# A helical minibinder for fungal transcription elongation factor 1 homolog

The binder covered an acidic helix near the C-terminus of fungal transcription elongation factor 1 homolog, together with neighbouring loops. Leucine, isoleucine and tyrosine side chains lay among the charges on this surface. All structures and binding outcomes here came from a model, and none was measured.

Target sequence: MGKRKKSSKKPAGGKRKDPLETSFTCLYCHHEKAVTVKLDRKEGIAYLSCKICSQAYQSKVNHLTEPIDIYSEWIDAADEAEKGLK

Starting design: SERAELLAQIERRERRIARQIEIFERWIAELAAQPPSAEVRRIAAIYVRQYRREQANLAILLERRRRALAQQ

Here is the predicted structure of the unmutated complex.
């Protein structure tokens, strides 16, 4: 018997734990799930980019860094740039 | 050391959560101050959804790191 699940984020059996979001909303074109972060731990660099409007951001990473950390840094950088524009 | 790195990461994420609350609340308020339109409402809703998702991810990472720290 199949069972429909309509829960938001709660696990419903097996290993359906809360997976980390790895695609994000672009701050400039506002498309959801358009921004991805690629972590090159070998080079120690993260690459954030929007597949729609081509916004890009780079930052340093370590072995504890996750994509959401880089997205958060991008938000901080965008806020600082806005303040500087007046 | 690994313990020091985990503690530093927890602190950075906690600061990011607090800062993200302030930034998104301000951006949403700035949108609400513009003349009302369907586009302004649409963008504000998008920011609220992304803000919630971001906070949920950071909370998961904080818990994972606290567990890792407790096991060492």
């Amino acid at each position: 018997m199949g069972k429909r699940k309509k829960s938001s984020k709660k696990p419903a059996g097996g290993k359906r734990k809360d997976p980390l979001e790895t695609s994000f909303t672009c701050l400039y074109c506002h498309h959801e799930k358009a921004v991805t972060v690629k972590l090159d731990r070998k080079e120690g660099i993260a690459y954030l980019s929007c597949k729609i409007c081509s916004q890009a951001y780079q930052s340093k990473v370590n072995h504890l860094t996750e994509p959401i950390d880089i997205y958060s840094e991008w938000i901080d950088a965008a806020d600082e740039a806005e303040k500087g524009l007046k | 050391s690994e313990r020091a790195e985990l503690l530093a990461q927890i602190e950075r994420r906690e600061r990011r959560i607090a800062r993200q609350i302030e930034i998104f609340e301000r951006w949403i308020a700035e949108l609400a101050a513009q003349p009302p339109s369907a586009e302004v409402r649409r963008i504000a809703a998008i920011y609220v959804r992304q803000y919630r998702r971001e906070q949920a991810n950071l909370a998961i990472l904080l818990e994972r790191r606290r567990r890792a720290l407790a096991q060492q």

The 72-residue binder met the target with two helices. A script chose the replacements, and each candidate was built from and compared with the reference, the best design up to that point.

## 1. Gln9Glu and Gln50Glu

Binder Gln9, in the first helix, lay against target Leu64 and hydrogen-bonded to its backbone. Gln50, in the second, touched target Thr25 and Tyr71 and bonded to the threonine's backbone and side chain. The pair was predicted to weaken binding greatly. Glu50 gained a hydrogen bond to Tyr71, but both backbone bonds disappeared, possibly because glutamate lacks glutamine's amide donor.

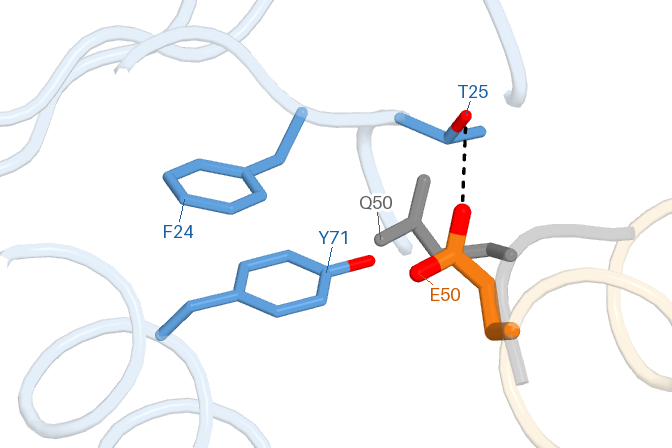
Gln50Glu with target Phe24, Thr25 and Tyr71, showing the old side chain in gray, the new in orange and the target's residues in blue. The close-ups each come from a single predicted structure, whose polar contacts are dashed; the text follows the consensus of the predictions, so the two can differ.

## 2. Arg13Thr and Gln50Glu

Binder Arg13, in the first helix, bonded to the backbone of target Leu64 and formed a salt bridge with Asp69, while Gln50 met target Thr25 and Tyr71. This candidate came out ahead in the prediction and became the reference.

Thr13 made no lasting contact, but binder Arg65 took up the bridge to Asp69, and binder Glu2 bonded to target His63. Glu50 hydrogen-bonded to Thr25 and Tyr71. Neither replacement could be credited alone, although the result cast suspicion on Gln9Glu for the previous loss.

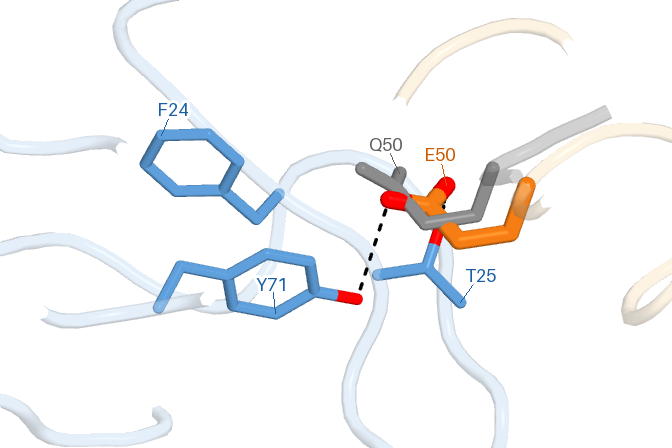
Gln50Glu beside target Phe24, Thr25 and Tyr71.

## 3. Arg19His and Phe24Ile

On the binder's first helix, Arg19 formed salt bridges with target Asp79 and Glu80, near the like-charged Lys83, and Phe24 rested on target Ile75. Predicted binding was sharply reduced. The model could not place this candidate reliably, so the loss of a positive charge and of a broad aromatic face remained only possible causes.

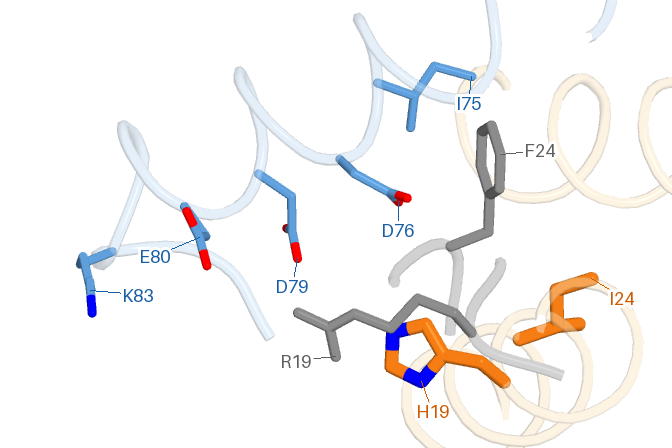
Arg19His and Phe24Ile with target Ile75, Asp76, Asp79, Glu80 and Lys83.

## 4. Arg16His

Binder Arg16 lay across Ser72 and Glu73 of the target helix, with salt bridges to Asp69 and Glu73. The histidine candidate was predicted to bind better and became the reference.

His16 kept the packing without either bridge. Binder Gln9 gained a hydrogen bond to target Asp69, while binder Asn57 and Ile60 lost some packing. A compact, largely neutral ring may have fitted better here and left Asp69 available to Gln9.

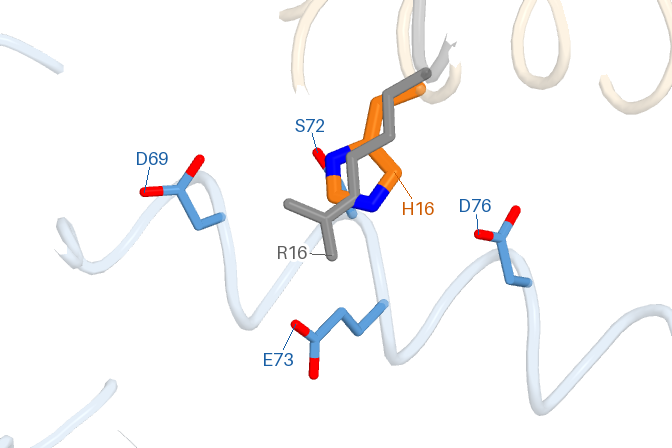
Arg16His with target Asp69, Ser72, Glu73 and Asp76.

## 5. His16Tyr and Arg49Asn

Binder His16 touched target Ser72 and Glu73, and Arg49, on the second helix, paired with Glu32 in a target loop. The candidate came out behind in the prediction. Tyr16 preserved the packing, but Asn49 had no stable partner, and binder Arg19 lost its bridge to target Glu80. Giving up the Glu32 salt bridge for a short, neutral amide was a plausible cost.

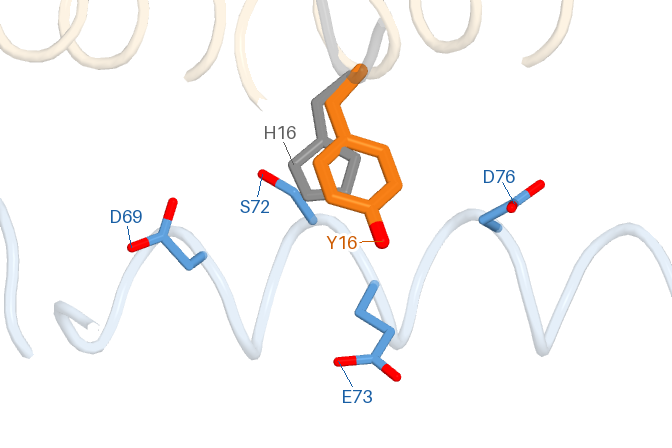
His16Tyr with target Asp69, Ser72, Glu73 and Asp76.

## 6. Arg53Gln and Asn57Leu

In the binder's second helix, Arg53 leaned on target Glu21, and Asn57 only grazed target Leu20, Glu21 and Ile68. Together the replacements were predicted to weaken binding. Leu57 settled against Glu21 and Ile68, but Gln53 lost its hold and binder Trp27 lost touch with target Ala78. The added hydrophobic contact apparently did not make up for these losses.

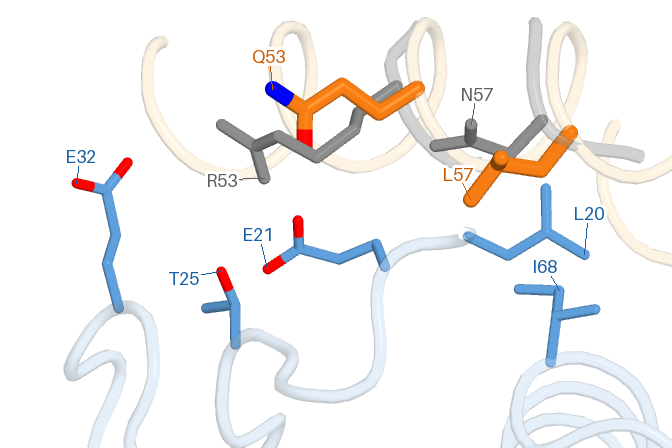
Arg53Gln and Asn57Leu with target Leu20, Glu21, Thr25, Glu32 and Ile68.

## 7. Trp27Lys

Binder Trp27, in the first helix, nestled against target Leu27, Ile75, Ala78 and Asp79 and hydrogen-bonded to Glu82. With lysine, the design was far less likely to bind, by the model. No dependable arrangement of the complex emerged. A thin, charged chain probably could not stand in for an indole ring spanning a target loop and helix.

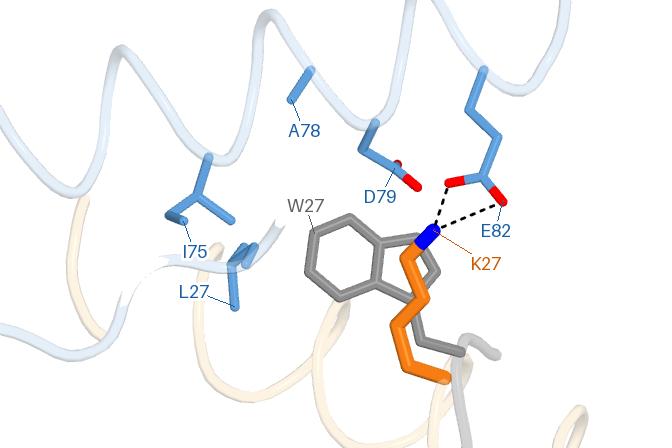
Trp27Lys with target Leu27, Ile75, Ala78, Asp79 and Glu82.

## 8. Arg64Met

Late in the second helix, binder Arg64 touched target Asp18 and bonded to its backbone. Predicted binding was essentially unchanged, and the reference stayed. Met64 found no regular partner, which suggested that this loop contact contributed little.

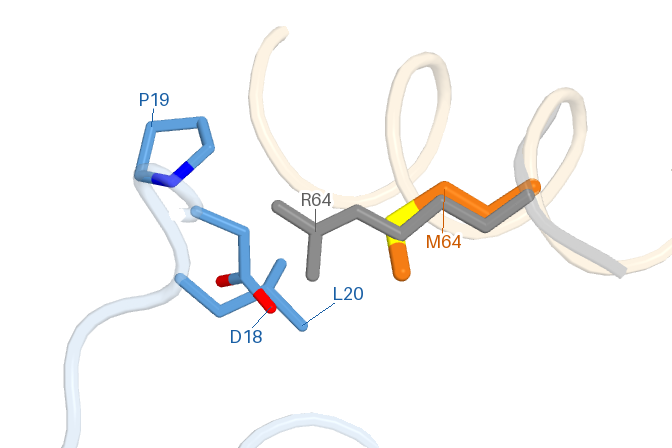
Arg64Met with target Asp18, Pro19 and Leu20.

## 9. His16Tyr

Binder His16, resting on target Ser72 and Glu73, was now replaced alone. The candidate came out about level in the prediction and was not adopted. Tyr16 kept those contacts, reached target Asp69 and hydrogen-bonded to Glu73. Either ring seemed acceptable, which pointed to Arg49Asn as the liability in candidate 5.

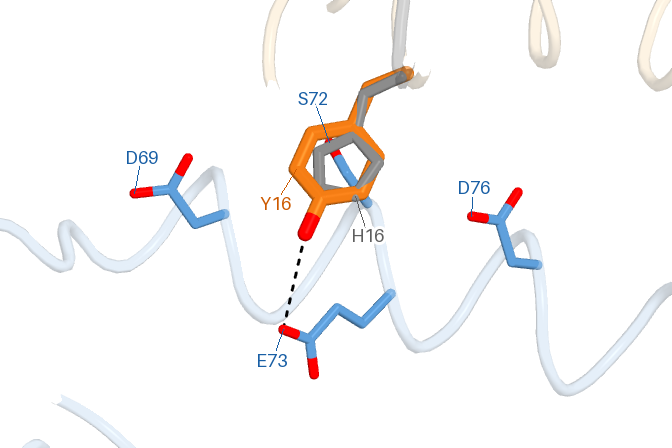
His16Tyr beside target Asp69, Ser72, Glu73 and Asp76.

## 10. Glu50Gln and Glu54Leu

Binder Glu50 hydrogen-bonded to target Thr25 and Tyr71, and Glu54, a turn further along, touched target Phe24, Ile68 and Tyr71. The candidate was predicted to bind about as well as the reference, which was retained.

Gln50 regained the Thr25 backbone bond but left Tyr71, and Leu54 touched only Ile68. Binder Thr13 and His16 bonded to target Asp69, while binder Glu2, Leu6 and Arg19 lost contacts. Gains and losses may have cancelled.

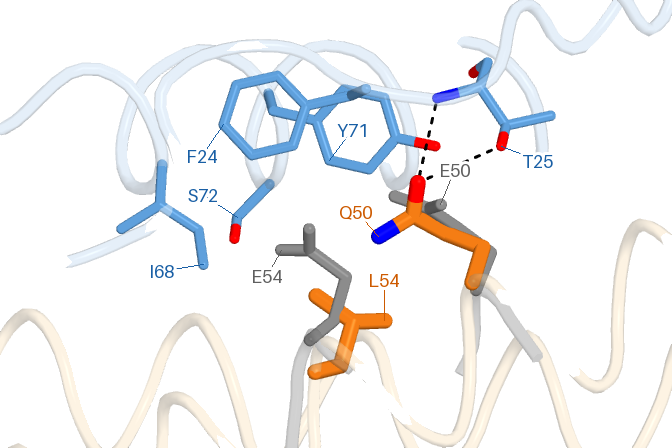
Glu50Gln and Glu54Leu with target Phe24, Thr25, Ile68, Tyr71 and Ser72.

## 11. Trp27Arg

Binder Trp27 spanned target Leu27 and the helix from Ile75 to Glu82. Arginine was predicted to weaken binding severely. Arg27 touched Leu27, bonded to its backbone and formed a salt bridge with Glu82, but no longer covered Ile75, Ala78 or Asp79. Binder Glu2 and Gln9 also lost hydrogen bonds. Charge pairing seemed a poor substitute for the ring's broad packing.

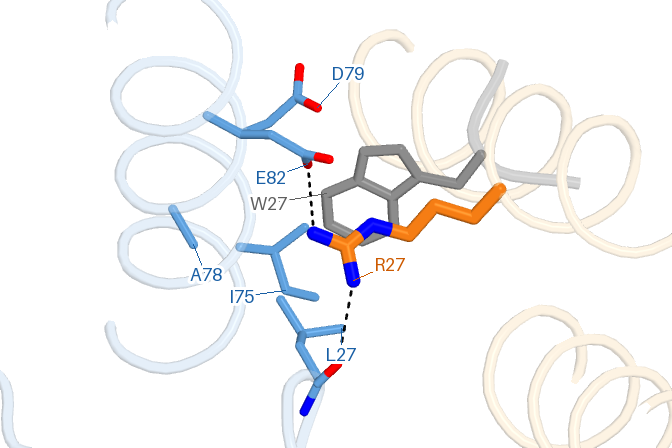
Trp27Arg with target Leu27, Ile75, Ala78, Asp79 and Glu82.

## 12. His16Lys

Binder His16 sat against target Ser72 and Glu73. The lysine candidate fell far behind in the prediction. Lys16 formed salt bridges with target Asp69 and Glu73, as arginine had, while binder Gln9 lost its bond to Asp69 and Trp27 its contact with target Ala78. Long cations at this position may have disturbed the fit elsewhere, despite matching the local charge.

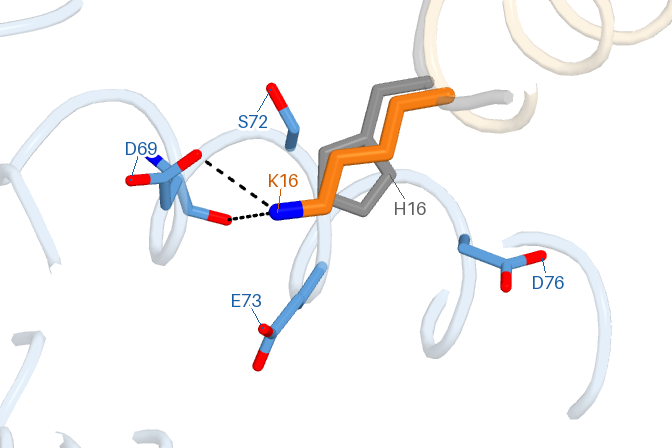
His16Lys with target Asp69, Ser72, Glu73 and Asp76.

## 13. Trp27Tyr and Glu50His

Binder Trp27 covered the patch around target Leu27 and Ile75, and Glu50 bonded to target Thr25 and Tyr71. Predicted binding was reduced. His50 kept a bond to Tyr71 and reached Leu27, but Tyr27 merely brushed that leucine, and binder Gln20 and Ile23 came away from Ile75. The smaller ring at position 27 probably covered too little, though its effect was not isolated.

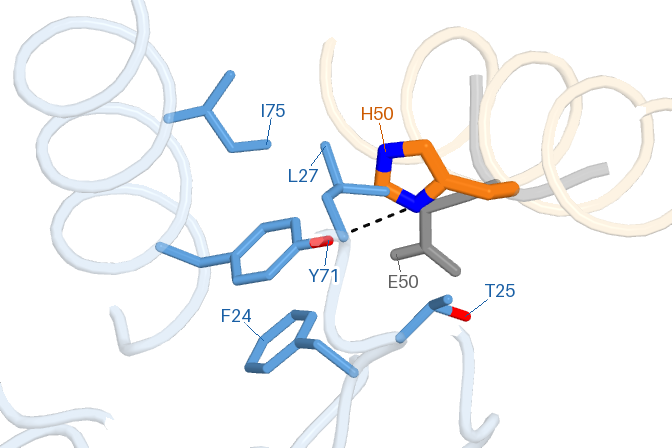
Glu50His with target Phe24, Thr25, Leu27, Tyr71 and Ile75.

## 14. Asn57Phe

Binder Asn57 made only glancing contact with target Leu20, Glu21 and Ile68. The phenylalanine candidate was predicted to bind worse. Phe57 rested on Ile68 and binder Glu54 bonded to target Ser72, but binder Trp27 lost target Ala78. As with leucine in candidate 6, a larger hydrophobic group here may have shifted the binder's seating.

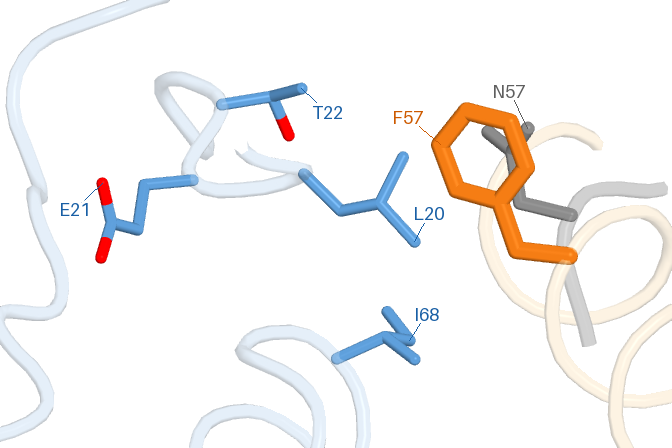
Asn57Phe with target Leu20, Glu21, Thr22 and Ile68.

## 15. Ile46Lys and Arg65Trp

Toward opposite ends of the binder's second helix, Ile46 skimmed target Thr25 and His30, while Arg65 bonded to the backbone of target Leu64 and paired with Asp69. By the model, this candidate was much less likely to bind. Its position on the target was uncertain. Tryptophan could not have kept the salt bridge, but the new lysine might also have contributed.

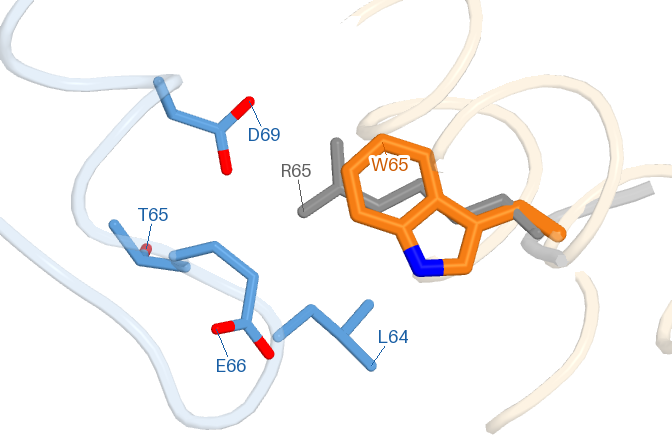
Arg65Trp, with the candidate laid onto the reference's pose, beside target Leu64, Thr65, Glu66 and Asp69.

## 16. Phe24Ser and Arg65Lys

Binder Phe24 lay on target Ile75, and Arg65 engaged target Leu64 and Asp69. Predicted binding was greatly reduced, and the model gave no trustworthy placement. Serine removed a hydrophobic surface, while lysine kept the charge but lacked arginine's spread of hydrogen-bond donors. Either change could have been responsible.

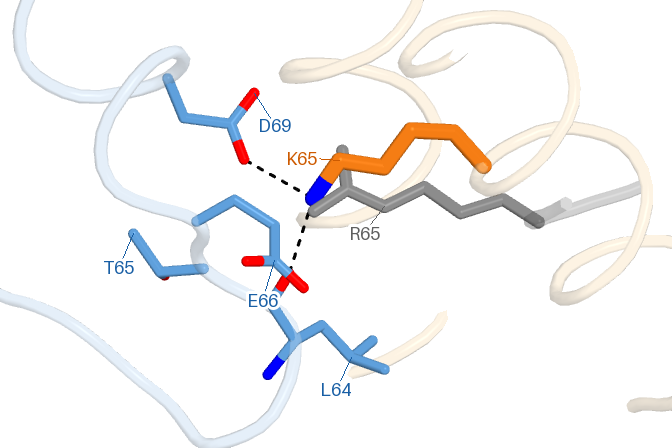
Arg65Lys with target Leu64, Thr65, Glu66 and Asp69.

## 17. Glu54Tyr

Binder Glu54 fitted against target Phe24, Ile68 and Tyr71. With tyrosine, the design was predicted to bind much worse. Tyr54 touched target Ile68, Tyr71, Ser72 and Ile75 and hydrogen-bonded to Ser72. However, binder Gln20 lost its own bond to that serine, and Gln9 and Trp27 lost contacts too. The bulky ring probably crowded the middle of the interface.

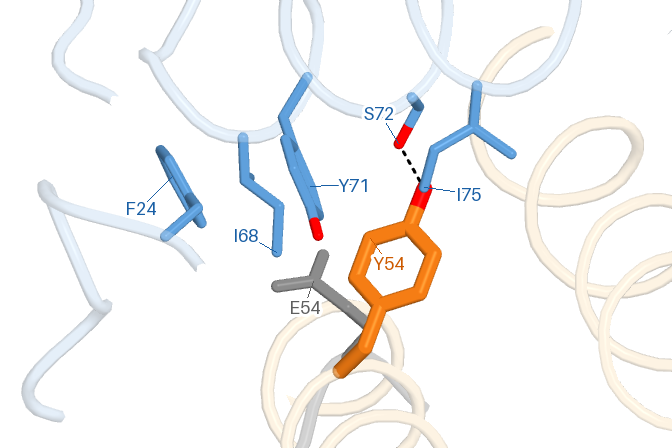
Glu54Tyr with target Phe24, Ile68, Tyr71, Ser72 and Ile75.

## 18. Glu5Met and Leu58Val

Binder Glu5, early in the first helix, scarcely reached target His63 and Leu64, and Leu58, in the second, pressed on target Ile68. The candidate came out far behind in the prediction. Met5 lay against target Asn62 and His63, Val58 still touched Ile68, and binder Arg19 lost its bridge to target Glu80. With binder Glu54 and Asn57 gaining partners, the contacts did not explain so large a drop.

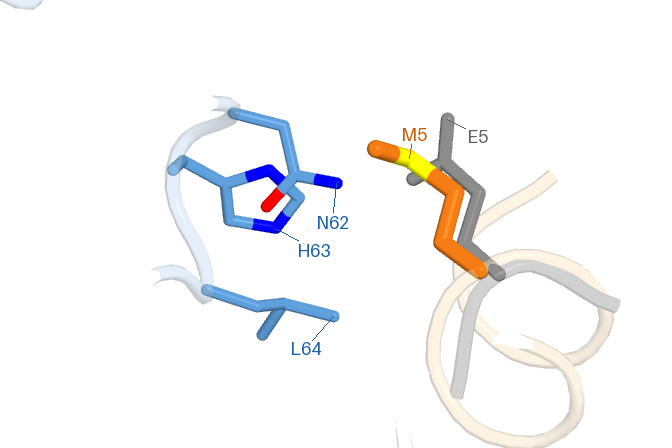
Glu5Met with target Asn62, His63 and Leu64.

## The final design

Candidate 4 was the best overall. It carried Arg13Thr, Arg16His and Gln50Glu and was predicted to bind far better than the starting design, with a confidently modelled interface.

Final sequence: SERAELLAQIERTERHIARQIEIFERWIAELAAQPPSAEVRRIAAIYVREYRREQANLAILLERRRRALAQQ

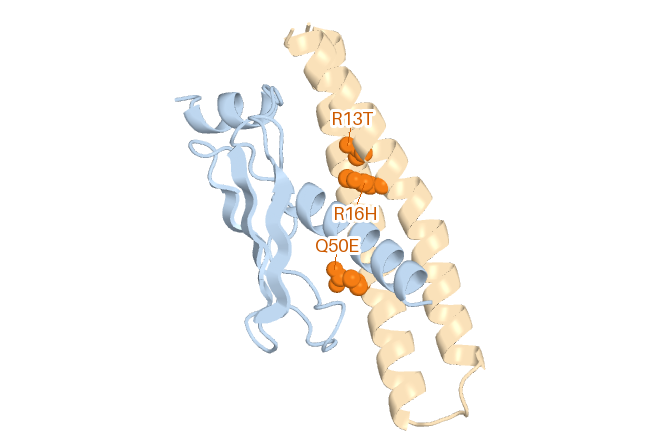
The final complex, with the target in pale blue, the binder in pale orange and side chains that differ from the start as orange spheres.

## What the predictions favored

On the binder's first helix, the predictions favored tryptophan at 27, covering target Leu27, Ile75 and Ala78, and a histidine or tyrosine ring at 16, against target Ser72 and Glu73. Arginine and lysine fared worse at both positions, even when they formed salt bridges.

On the second helix, they favored Arg49 opposite target Glu32. Glu50 suited target Thr25 and Tyr71, although glutamine combined with Leu54 did about as well. Binder Gln9, Arg19, Phe24, Leu58 and Arg65 looked worth keeping, but were changed only in paired replacements, whereas Arg64 appeared dispensable.

The predictions disfavored tyrosine at binder position 54 and hydrophobic bulk at 57. Overall, they favored preserving the packing around target Ile75 and the hydrogen bonds to target Asp69 and Ser72 over adding charge or bulk that disturbed them.